Scientist: The site on our target, a YceD family protein from Paeniroseomonas aquatica, is mostly beta strand, with charged, polar and hydrophobic side chains intermingled. How can a nanobody make up for the water it displaces from such a surface?

The target sequence: MPPELTLPEFHRPVPLGTVGQAGRRLALEATPEECAALAGRLGILDLASLTASLQLLPEEGGSVRVEGRLVARLTQACVVSLDPVGQAVDEEIAFRLLPPGREPQDGPDDIDEIESPDGIADLGEALAELLALALDPYPRAPAAELPAEAGGAVTGGFAALAALRRKG

The starting nanobody: QVKLEESGGGLVQAGGSLRLSCAASGSIDGLATIGWFRQAPGKEREFVADIFIRSGNPYYADSVKGRFTIYRDNYKNTVYLQMNSLKPEDTAVYYCNAQPLDGDDDYWGQGTQVTVSS

In silico complex, binder last:
Amino acid sequence: MPPELTLPEFHRPVPLGTVGQAGRRLALEATPEECAALAGRLGILDLASLTASLQLLPEEGGSVRVEGRLVARLTQACVVSLDPVGQAVDEEIAFRLLPPGREPQDGPDDIDEIESPDGIADLGEALAELLALALDPYPRAPAAELPAEAGGAVTGGFAALAALRRKG
Amino acid sequence: QVKLEESGGGLVQAGGSLRLSCAASGSIDGLATIGWFRQAPGKEREFVADIFIRSGNPYYADSVKGRFTIYRDNYKNTVYLQMNSLKPEDTAVYYCNAQPLDGDDDYWGQGTQVTVSS
Repeated sequence: MPPELTLPEFHRPVPLGTVGQAGRRLALEATPEECAALAGRLGILDLASLTASLQLLPEEGGSVRVEGRLVARLTQACVVSLDPVGQAVDEEIAFRLLPPGREPQDGPDDIDEIESPDGIADLGEALAELLALALDPYPRAPAAELPAEAGGAVTGGFAALAALRRKG
Repeated sequence: QVKLEESGGGLVQAGGSLRLSCAASGSIDGLATIGWFRQAPGKEREFVADIFIRSGNPYYADSVKGRFTIYRDNYKNTVYLQMNSLKPEDTAVYYCNAQPLDGDDDYWGQGTQVTVSS
């Protein structure tokens, strides 16, 4: 039985009520254990780091606007060779946390809206989902190209067969 | 568990430069960031810049972007804030701040005064 059945891998609950009128600066970083669990969840070879620098800004009506920067370094398996492919994610992000009982709307400001049951938002889970969307769907290692051996030669397949037999 | 000590504050003319230092004593392994906030008289404390310990990624408030640079000494638990093109509006007490990984309360230094005269 996983004790974390009710908790996500990167759990950072933030009660909306703790965001004062001046706002709140929040720096989040996944621990090595959380990175390992997220790598498993995301189906990637390694998550070396995941950080976010966030500004939480209160809005009229009880919602909280979150703006910031999501940065990650990770390794995916090449879709061709399964060799490791390094990737860096560095994206500006913005979304709105809604108070209890308010449903998301697709408005003209284009900001994603997230419900906060019981007035608590899990920003770690939100960041994990944003990272999942940022992953390269078709990672390719440069070494996945045809080897420098003879062009179009079947002998290149011989080396690939040996690699497949050793594939863990 | 972590103690933060600032230094490098002082009086400087507008357009000048200062470098602040924040020395962290104790283990920084449990920290996400070390950085700087400032508080001018009659105003709320505001974020200036910080740097993530492991990745080295810096982040800046819009008001200082392009003028201030935060960086870390690779051999010491010391974070520096290079402040260039200083303006009278930068006058404040500058506090070193560290945010723990586990969401516990931040650590704060005692503050160092920066005064920018016209």

Colleague: We can compare each mutant with its parent, the best design so far. The structures and outcomes are computed rather than measured, so they may be mistaken. Numbering runs sequentially along each chain, without an antibody scheme, and residues are the nanobody's unless we call them the target's.

Scientist: Ala32 in CDR1 grazes target Glu29. In CDR2, Asp50 forms a salt bridge with target Arg25, and Ser55 brushes target Thr51. What would you expect A32H+D50T+S55G to do to binding?

Colleague: Weaken it greatly, by prediction. No reliable bound arrangement emerges. Losing the salt bridge or crowding position 32 could contribute, but this mutant cannot separate the causes.

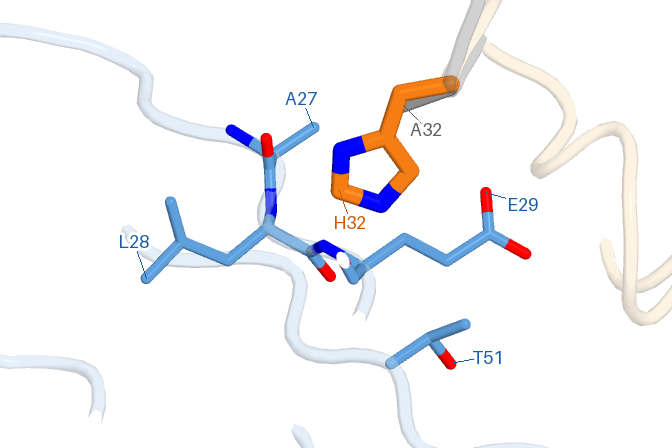
A32H overlaid on the parent's pose near target Ala27 and Glu29, with the old side chain gray, the new one orange and target residues blue. Dashes in these pictures mark polar contacts in a single prediction; the text follows the consensus of the predictions, so the two can differ.

Scientist: Phe52 in CDR2 rests against target Ala27, Glu29 and Thr51. Does F52Y reduce affinity?

Colleague: Yes, predicted affinity falls sharply, and the nanobody has no clear placement. Tyrosine adds only a hydroxyl, so the patch may lack room or a hydrogen-bond partner at the ring's tip.

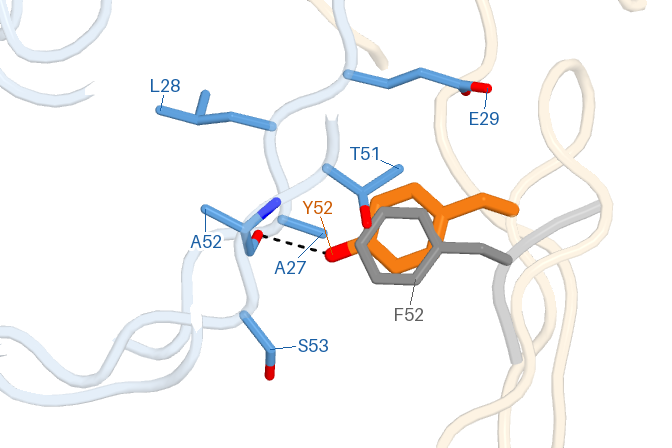
F52Y beside target Ala27, Glu29 and Thr51.

Scientist: In CDR3, Leu101 leans on target Glu29, while Gly103 and Asp104 make no lasting contact. Briefly, how does L101Q+G103V+D104Y change binding?

Colleague: It boosts predicted binding, and this becomes the parent. Val103 nestles against target Arg12, Val14 and Leu26, with a backbone hydrogen bond to target Arg24, which Tyr104 only skims. The Gln101 backbone bonds to target Arg12. In CDR2, Arg54 loses its salt bridge to target Glu29 but meets target Pro32, and the Arg54 and Ser55 backbones both bond to that glutamate. Covering a hydrophobic patch with valine plausibly helps, though the mutations share the credit.

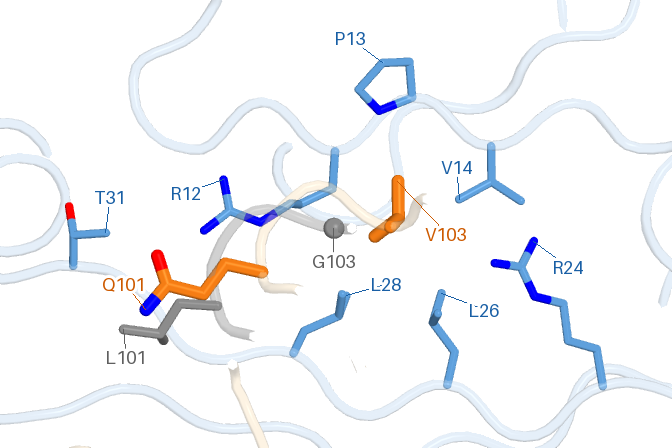
G103V and L101Q with target Arg12, Val14, Arg24 and Leu26.

Scientist: Phe52 now also contacts target Leu28. Arg54 and Ser55 hydrogen-bond to target Glu29, and Arg54 also to the backbone of target Ala30. Tighter or looser after F52I+R54Q+S55G?

Colleague: Much looser, as modelled, with no dependable complex. Giving up the ring and altering two hydrogen-bonding neighbors may remove too much support from CDR2.

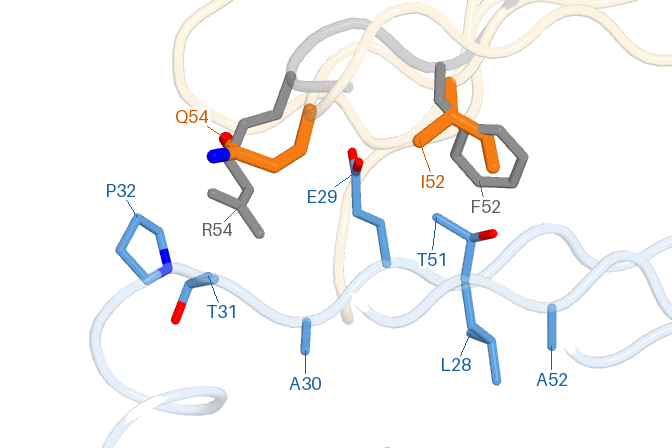
R54Q and F52I overlaid on the parent's pose near target Glu29, Ala30 and Pro32.

Scientist: Tyr59 in CDR2 lies against target Ser53 and Arg69, while Phe52 and Val103 cover their patches around target Ala27 and Val14. Does F52T+Y59F+V103L leave binding intact?

Colleague: No, it impairs predicted binding. Thr52 only skims target Ala27 and Glu29, Phe59 contacts target Arg25 and Ser53, and Leu103 additionally reaches target Leu28. Asp106 even gains a salt bridge to target Arg24. My inference is that the lost aromatic packing outweighs these gains.

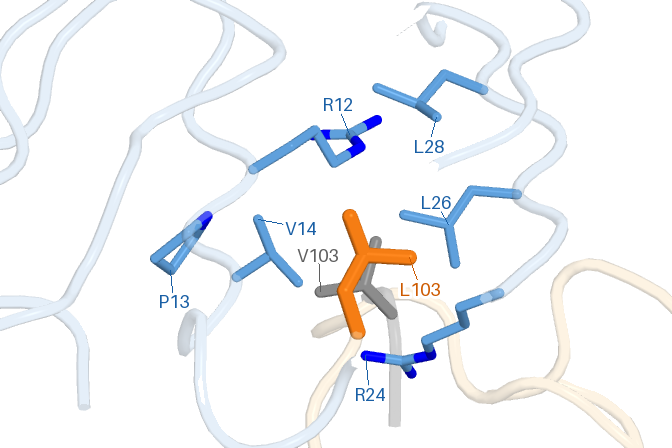
V103L among target Arg12, Val14, Leu26 and Leu28.

Scientist: Ser55 bonds to target Glu29 through both backbone and side chain. What should S55R do to binding, if anything?

Colleague: The prediction is that it weakens it. Arg55 lies against target Ser49, both bonds disappear, and Arg54 loses its backbone bond to target Glu29. A small hydroxyl apparently suits that carboxylate better than a long side chain, even one of opposite charge.

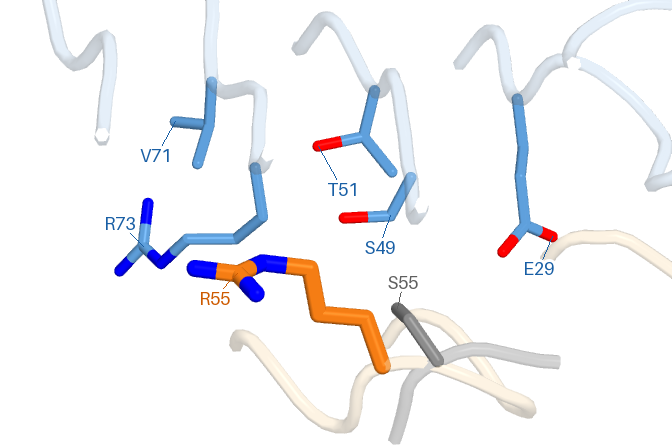
S55R near target Glu29, Ser49 and Thr51.

Scientist: Ala32 lightly contacts target Ala27 and Glu29. Does A32H alone reduce affinity?

Colleague: Yes, computed affinity drops steeply, and no convincing pose remains. The imidazole ring is probably too bulky here. A light contact need not mean there is much spare room.

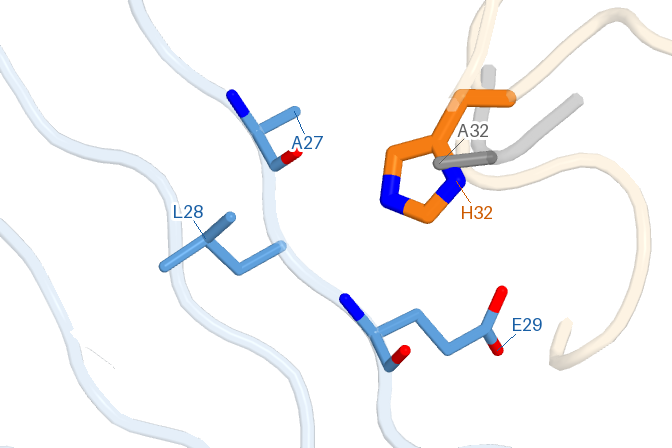
A32H beside target Ala27, Leu28 and Glu29.

Scientist: In CDR2, Ile53 grazes target Glu29, Arg54 engages target Glu29, Ala30 and Pro32, and Asn57 brushes target Thr51. How does I53E+R54Q+N57K change binding?

Colleague: It erodes modelled binding. Gln54 keeps the contacts with target Ala30 and Pro32 but touches target Glu29 without the backbone bond, while Lys57 bonds to target Ser49. Glu53 still grazes target Glu29, so charge repulsion may add to the cost of that lost bond.

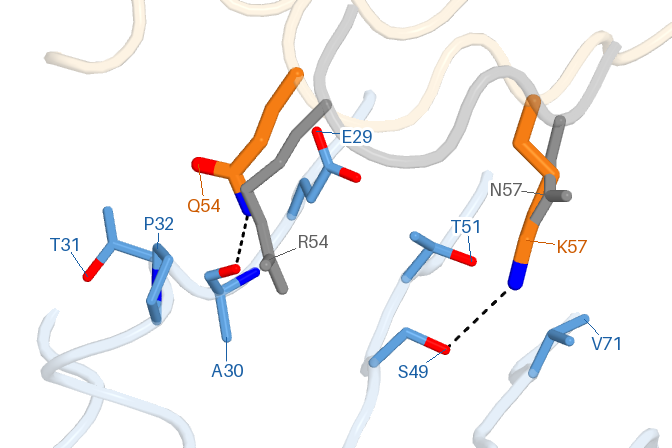
R54Q and N57K with target Glu29, Ala30, Pro32 and Ser49.

Scientist: Gln99 in CDR3 contacts target Leu26 and Ala27, bonding to the latter's backbone, while Arg54 and Ser55 hold target Glu29. Tighter or looser after R54L+S55G+Q99W?

Colleague: Far looser in the prediction, with no trustworthy placement. Lost hydrogen bonds in both loops could be responsible, as could tryptophan's bulk.

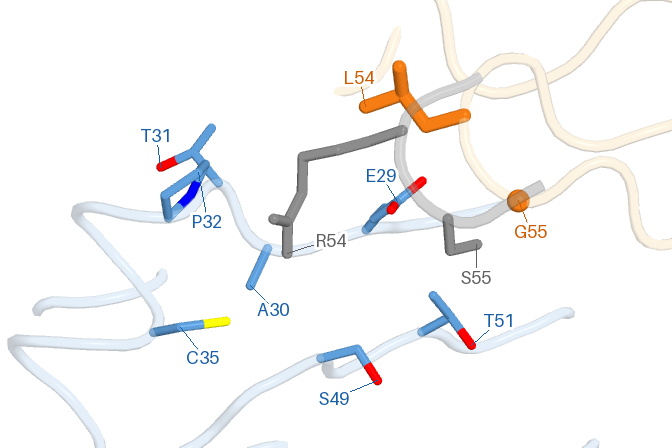
R54L and S55G near target Glu29, Ala30 and Pro32.

Scientist: Asp50 pairs with target Arg25, and Phe52 and Arg54 both contact target Glu29. Does D50T+F52R+R54E leave binding intact?

Colleague: No, predicted binding is severely impaired, and the pose is uncertain. The mutant removes a salt-bridge partner, puts a charge where a ring packs, and brings an acid near target Glu29. Any of these might hurt.

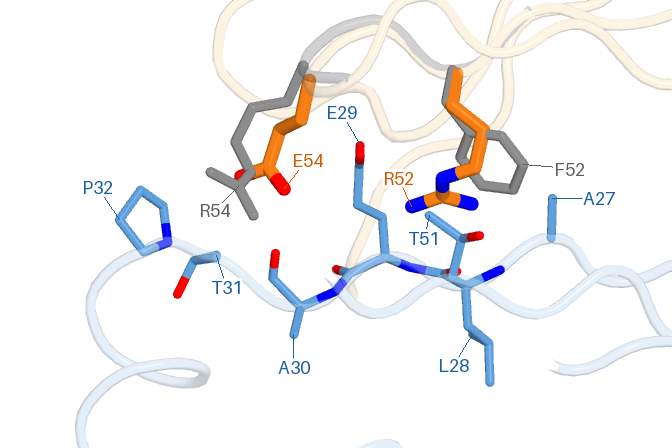
F52R and R54E overlaid on the parent's pose near target Ala27, Glu29 and Pro32.

Scientist: Gly30 in CDR1 and Pro58 in CDR2 have no persistent contacts, whereas Val103 meets target Arg12, Val14, Arg24 and Leu26. What do you expect from G30S+P58K+V103G?

Colleague: I expect weaker binding. None of the new residues holds the target, and framework Lys65 comes close to the like charge of target Arg69. Losing valine's packing is a likely cause, perhaps compounded by that repulsion.

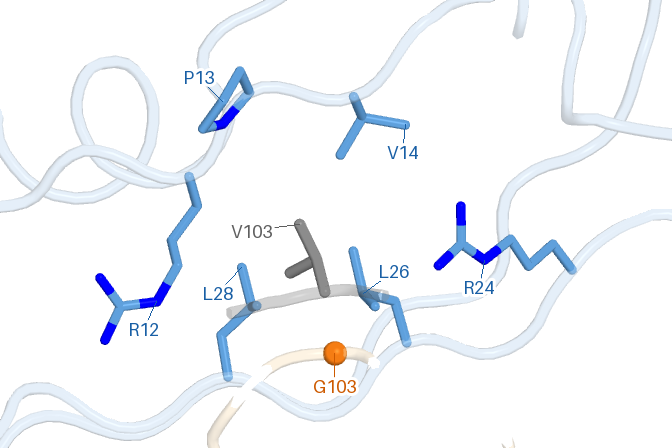
V103G beside target Arg12, Val14 and Leu26.

Scientist: Thr33 in CDR1 rests on target Ala27, Asn57 skims target Thr51, and Val103 covers the same patch. Does T33S+N57V+V103G reduce affinity?

Colleague: Yes, predicted affinity decreases. Ser33 only brushes target Ala27, Val57 target Thr51 and Val71, and Gly103 target Arg24. Gln101 also loses its backbone bond to target Arg12. Both mutants carrying V103G suffer, which implicates the valine without isolating it.

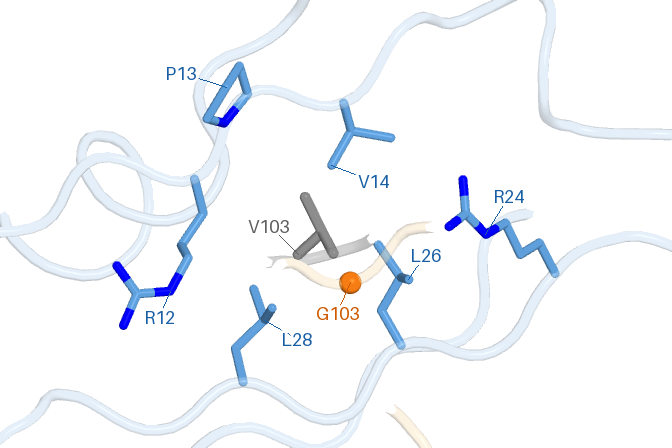
V103G with target Val14, Arg24 and Leu26.

Scientist: Phe52, Arg54 and Ser55 all converge on target Glu29. Briefly, what does F52L+R54H+S55D do to binding?

Colleague: It erodes computed binding badly, leaving no well-defined complex. Asp55 may repel that glutamate, and leucine may be a poor substitute for a flat ring.

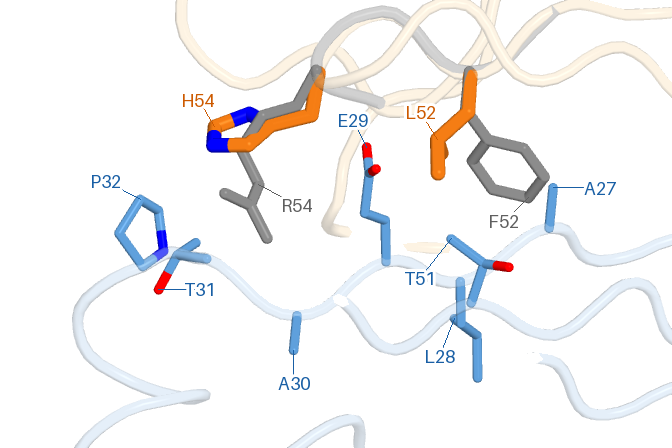
F52L and R54H overlaid on the parent's pose near target Ala27, Glu29 and Pro32.

Scientist: Phe52 and Ser55 contact target Glu29, and Tyr59 lies against target Ser53 and Arg69. Tighter or looser after F52Y+S55D+Y59Q?

Colleague: Much looser, by prediction, and no reliable contacts can be read. F52Y is damaging alone in the starting design, so it may suffice here, and we learn little about the other mutations.

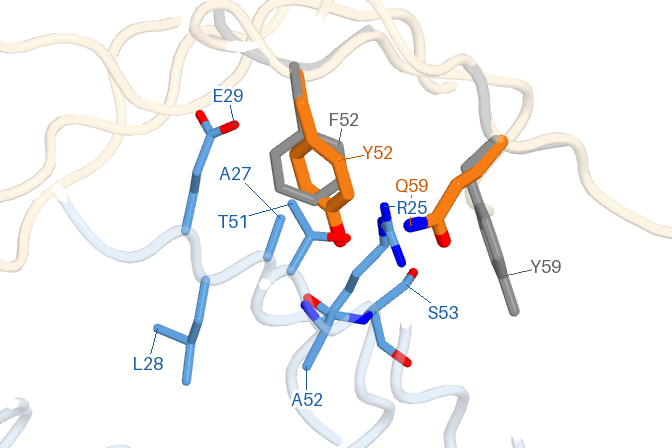
F52Y and Y59Q with target Arg25, Ala27, Glu29 and Ser53.

Scientist: Take Tyr59 by itself, with its packing against target Ser53 and Arg69. Does Y59D leave binding intact?

Colleague: Yes, and it improves predicted binding, making this the parent. Asp59 forms a salt bridge with target Arg25 and a hydrogen bond with target Ser53. A carboxylate seems to complement this arginine-rich area better than a ring does.

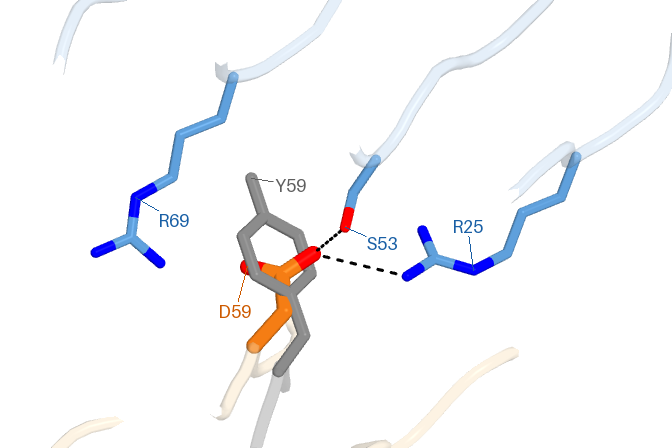
Y59D among target Arg25, Ser53 and Arg69.

Scientist: Ala32 grazes target Ala27 and Glu29, while Gly30 and CDR3's Asp105 lack stable contacts. What would G30S+A32T+D105E do to binding, if anything?

Colleague: Probably nothing, as modelled, so the parent stays. Thr32 sits against target Ala27 and Leu28, while Ser30 and Glu105 remain unengaged. Phe52 loses contact with target Leu28, and Arg54 loses bonds to the backbones of target Ala30 and Ala48. Gains and losses may cancel, with threonine fitting where the larger histidine apparently cannot.

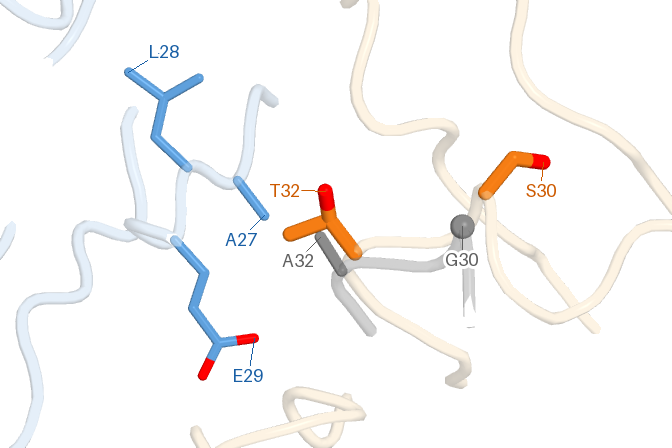
A32T and G30S with target Ala27, Leu28 and Glu29.

Scientist: In this parent, Asn57 hydrogen-bonds to target Thr51. Does N57V reduce affinity?

Colleague: No, predicted affinity holds about steady, and the mutation is not carried forward. Val57 meets target Val71, which perhaps offsets losing that bond and others made by Arg54, Asp59 and Gln101.

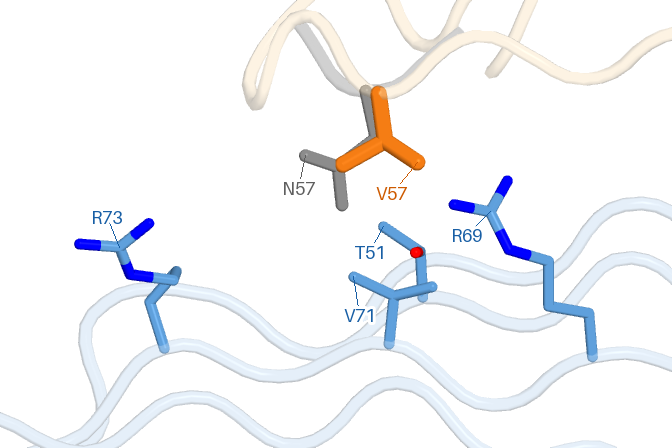
N57V near target Thr51, Val71 and Arg73.

Scientist: Pro58 brushes target Arg69, Gln99 contacts target Leu26 and bonds to the backbone of target Ala27, and Gln101 bonds to target Arg12. How, briefly, does P58K+Q99M+Q101R change binding?

Colleague: It boosts predicted binding, and all three are kept. The Lys58 backbone bonds to target Arg69. Met99 gives up glutamine's hydrogen bond but lies along target Arg25, Leu26 and Ala27. Arg101 keeps the backbone bond to target Arg12 and reaches target Thr31, while framework Phe37 regains contact with target Arg25. Broader packing along the strand may explain the gain, but no single mutation can claim it.

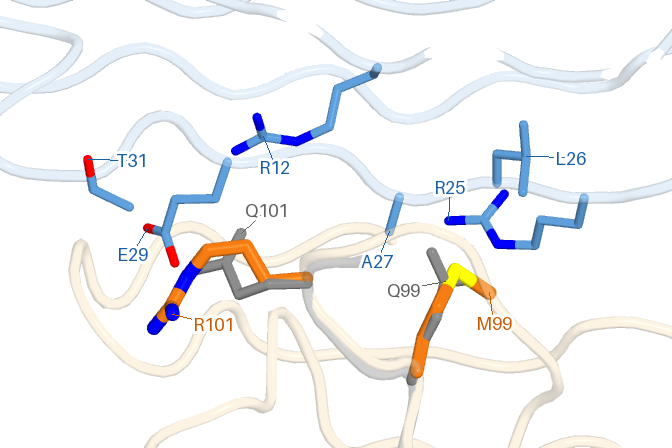
Q99M and Q101R with target Arg12, Arg25, Ala27 and Thr31.

Scientist: Which design is best overall?

Colleague: That one, which carries P58K+Y59D+Q99M+L101R+G103V+D104Y relative to the start and is predicted to bind far better. Its sequence: QVKLEESGGGLVQAGGSLRLSCAASGSIDGLATIGWFRQAPGKEREFVADIFIRSGNKDYADSVKGRFTIYRDNYKNTVYLQMNSLKPEDTAVYYCNAMPRDVYDDYWGQGTQVTVSS

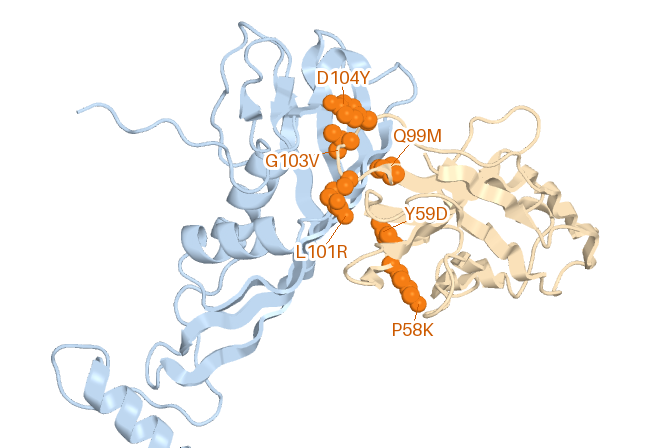
The whole final complex, with the target pale blue, the nanobody pale orange and side chains that differ from the start as orange spheres.

Scientist: So what does this target want from a binder?

Colleague: The predictions favor acids facing its arginines. In the final design, Asp50 and Asp59 pair with target Arg25, which framework Phe37 and Phe47 also touch, and Asp59 pairs with target Arg69 too. They favor phenylalanine at 52 over target Ala27 through Glu29, and a small hydrogen-bonding serine at 55 for that glutamate. Arg54 bonding to the target's backbone, hydrophobic Val103 by target Val14, Met99 along the strand and Arg101 by target Arg12 complete the core, though their evidence comes from combined mutations.

Position 57 accepts asparagine or valine, and 32 tolerates alanine or threonine. The predictions disfavor histidine at 32, even an added hydroxyl at 52, arginine at 55 and, less directly, glycine at 103 or acids near target Glu29.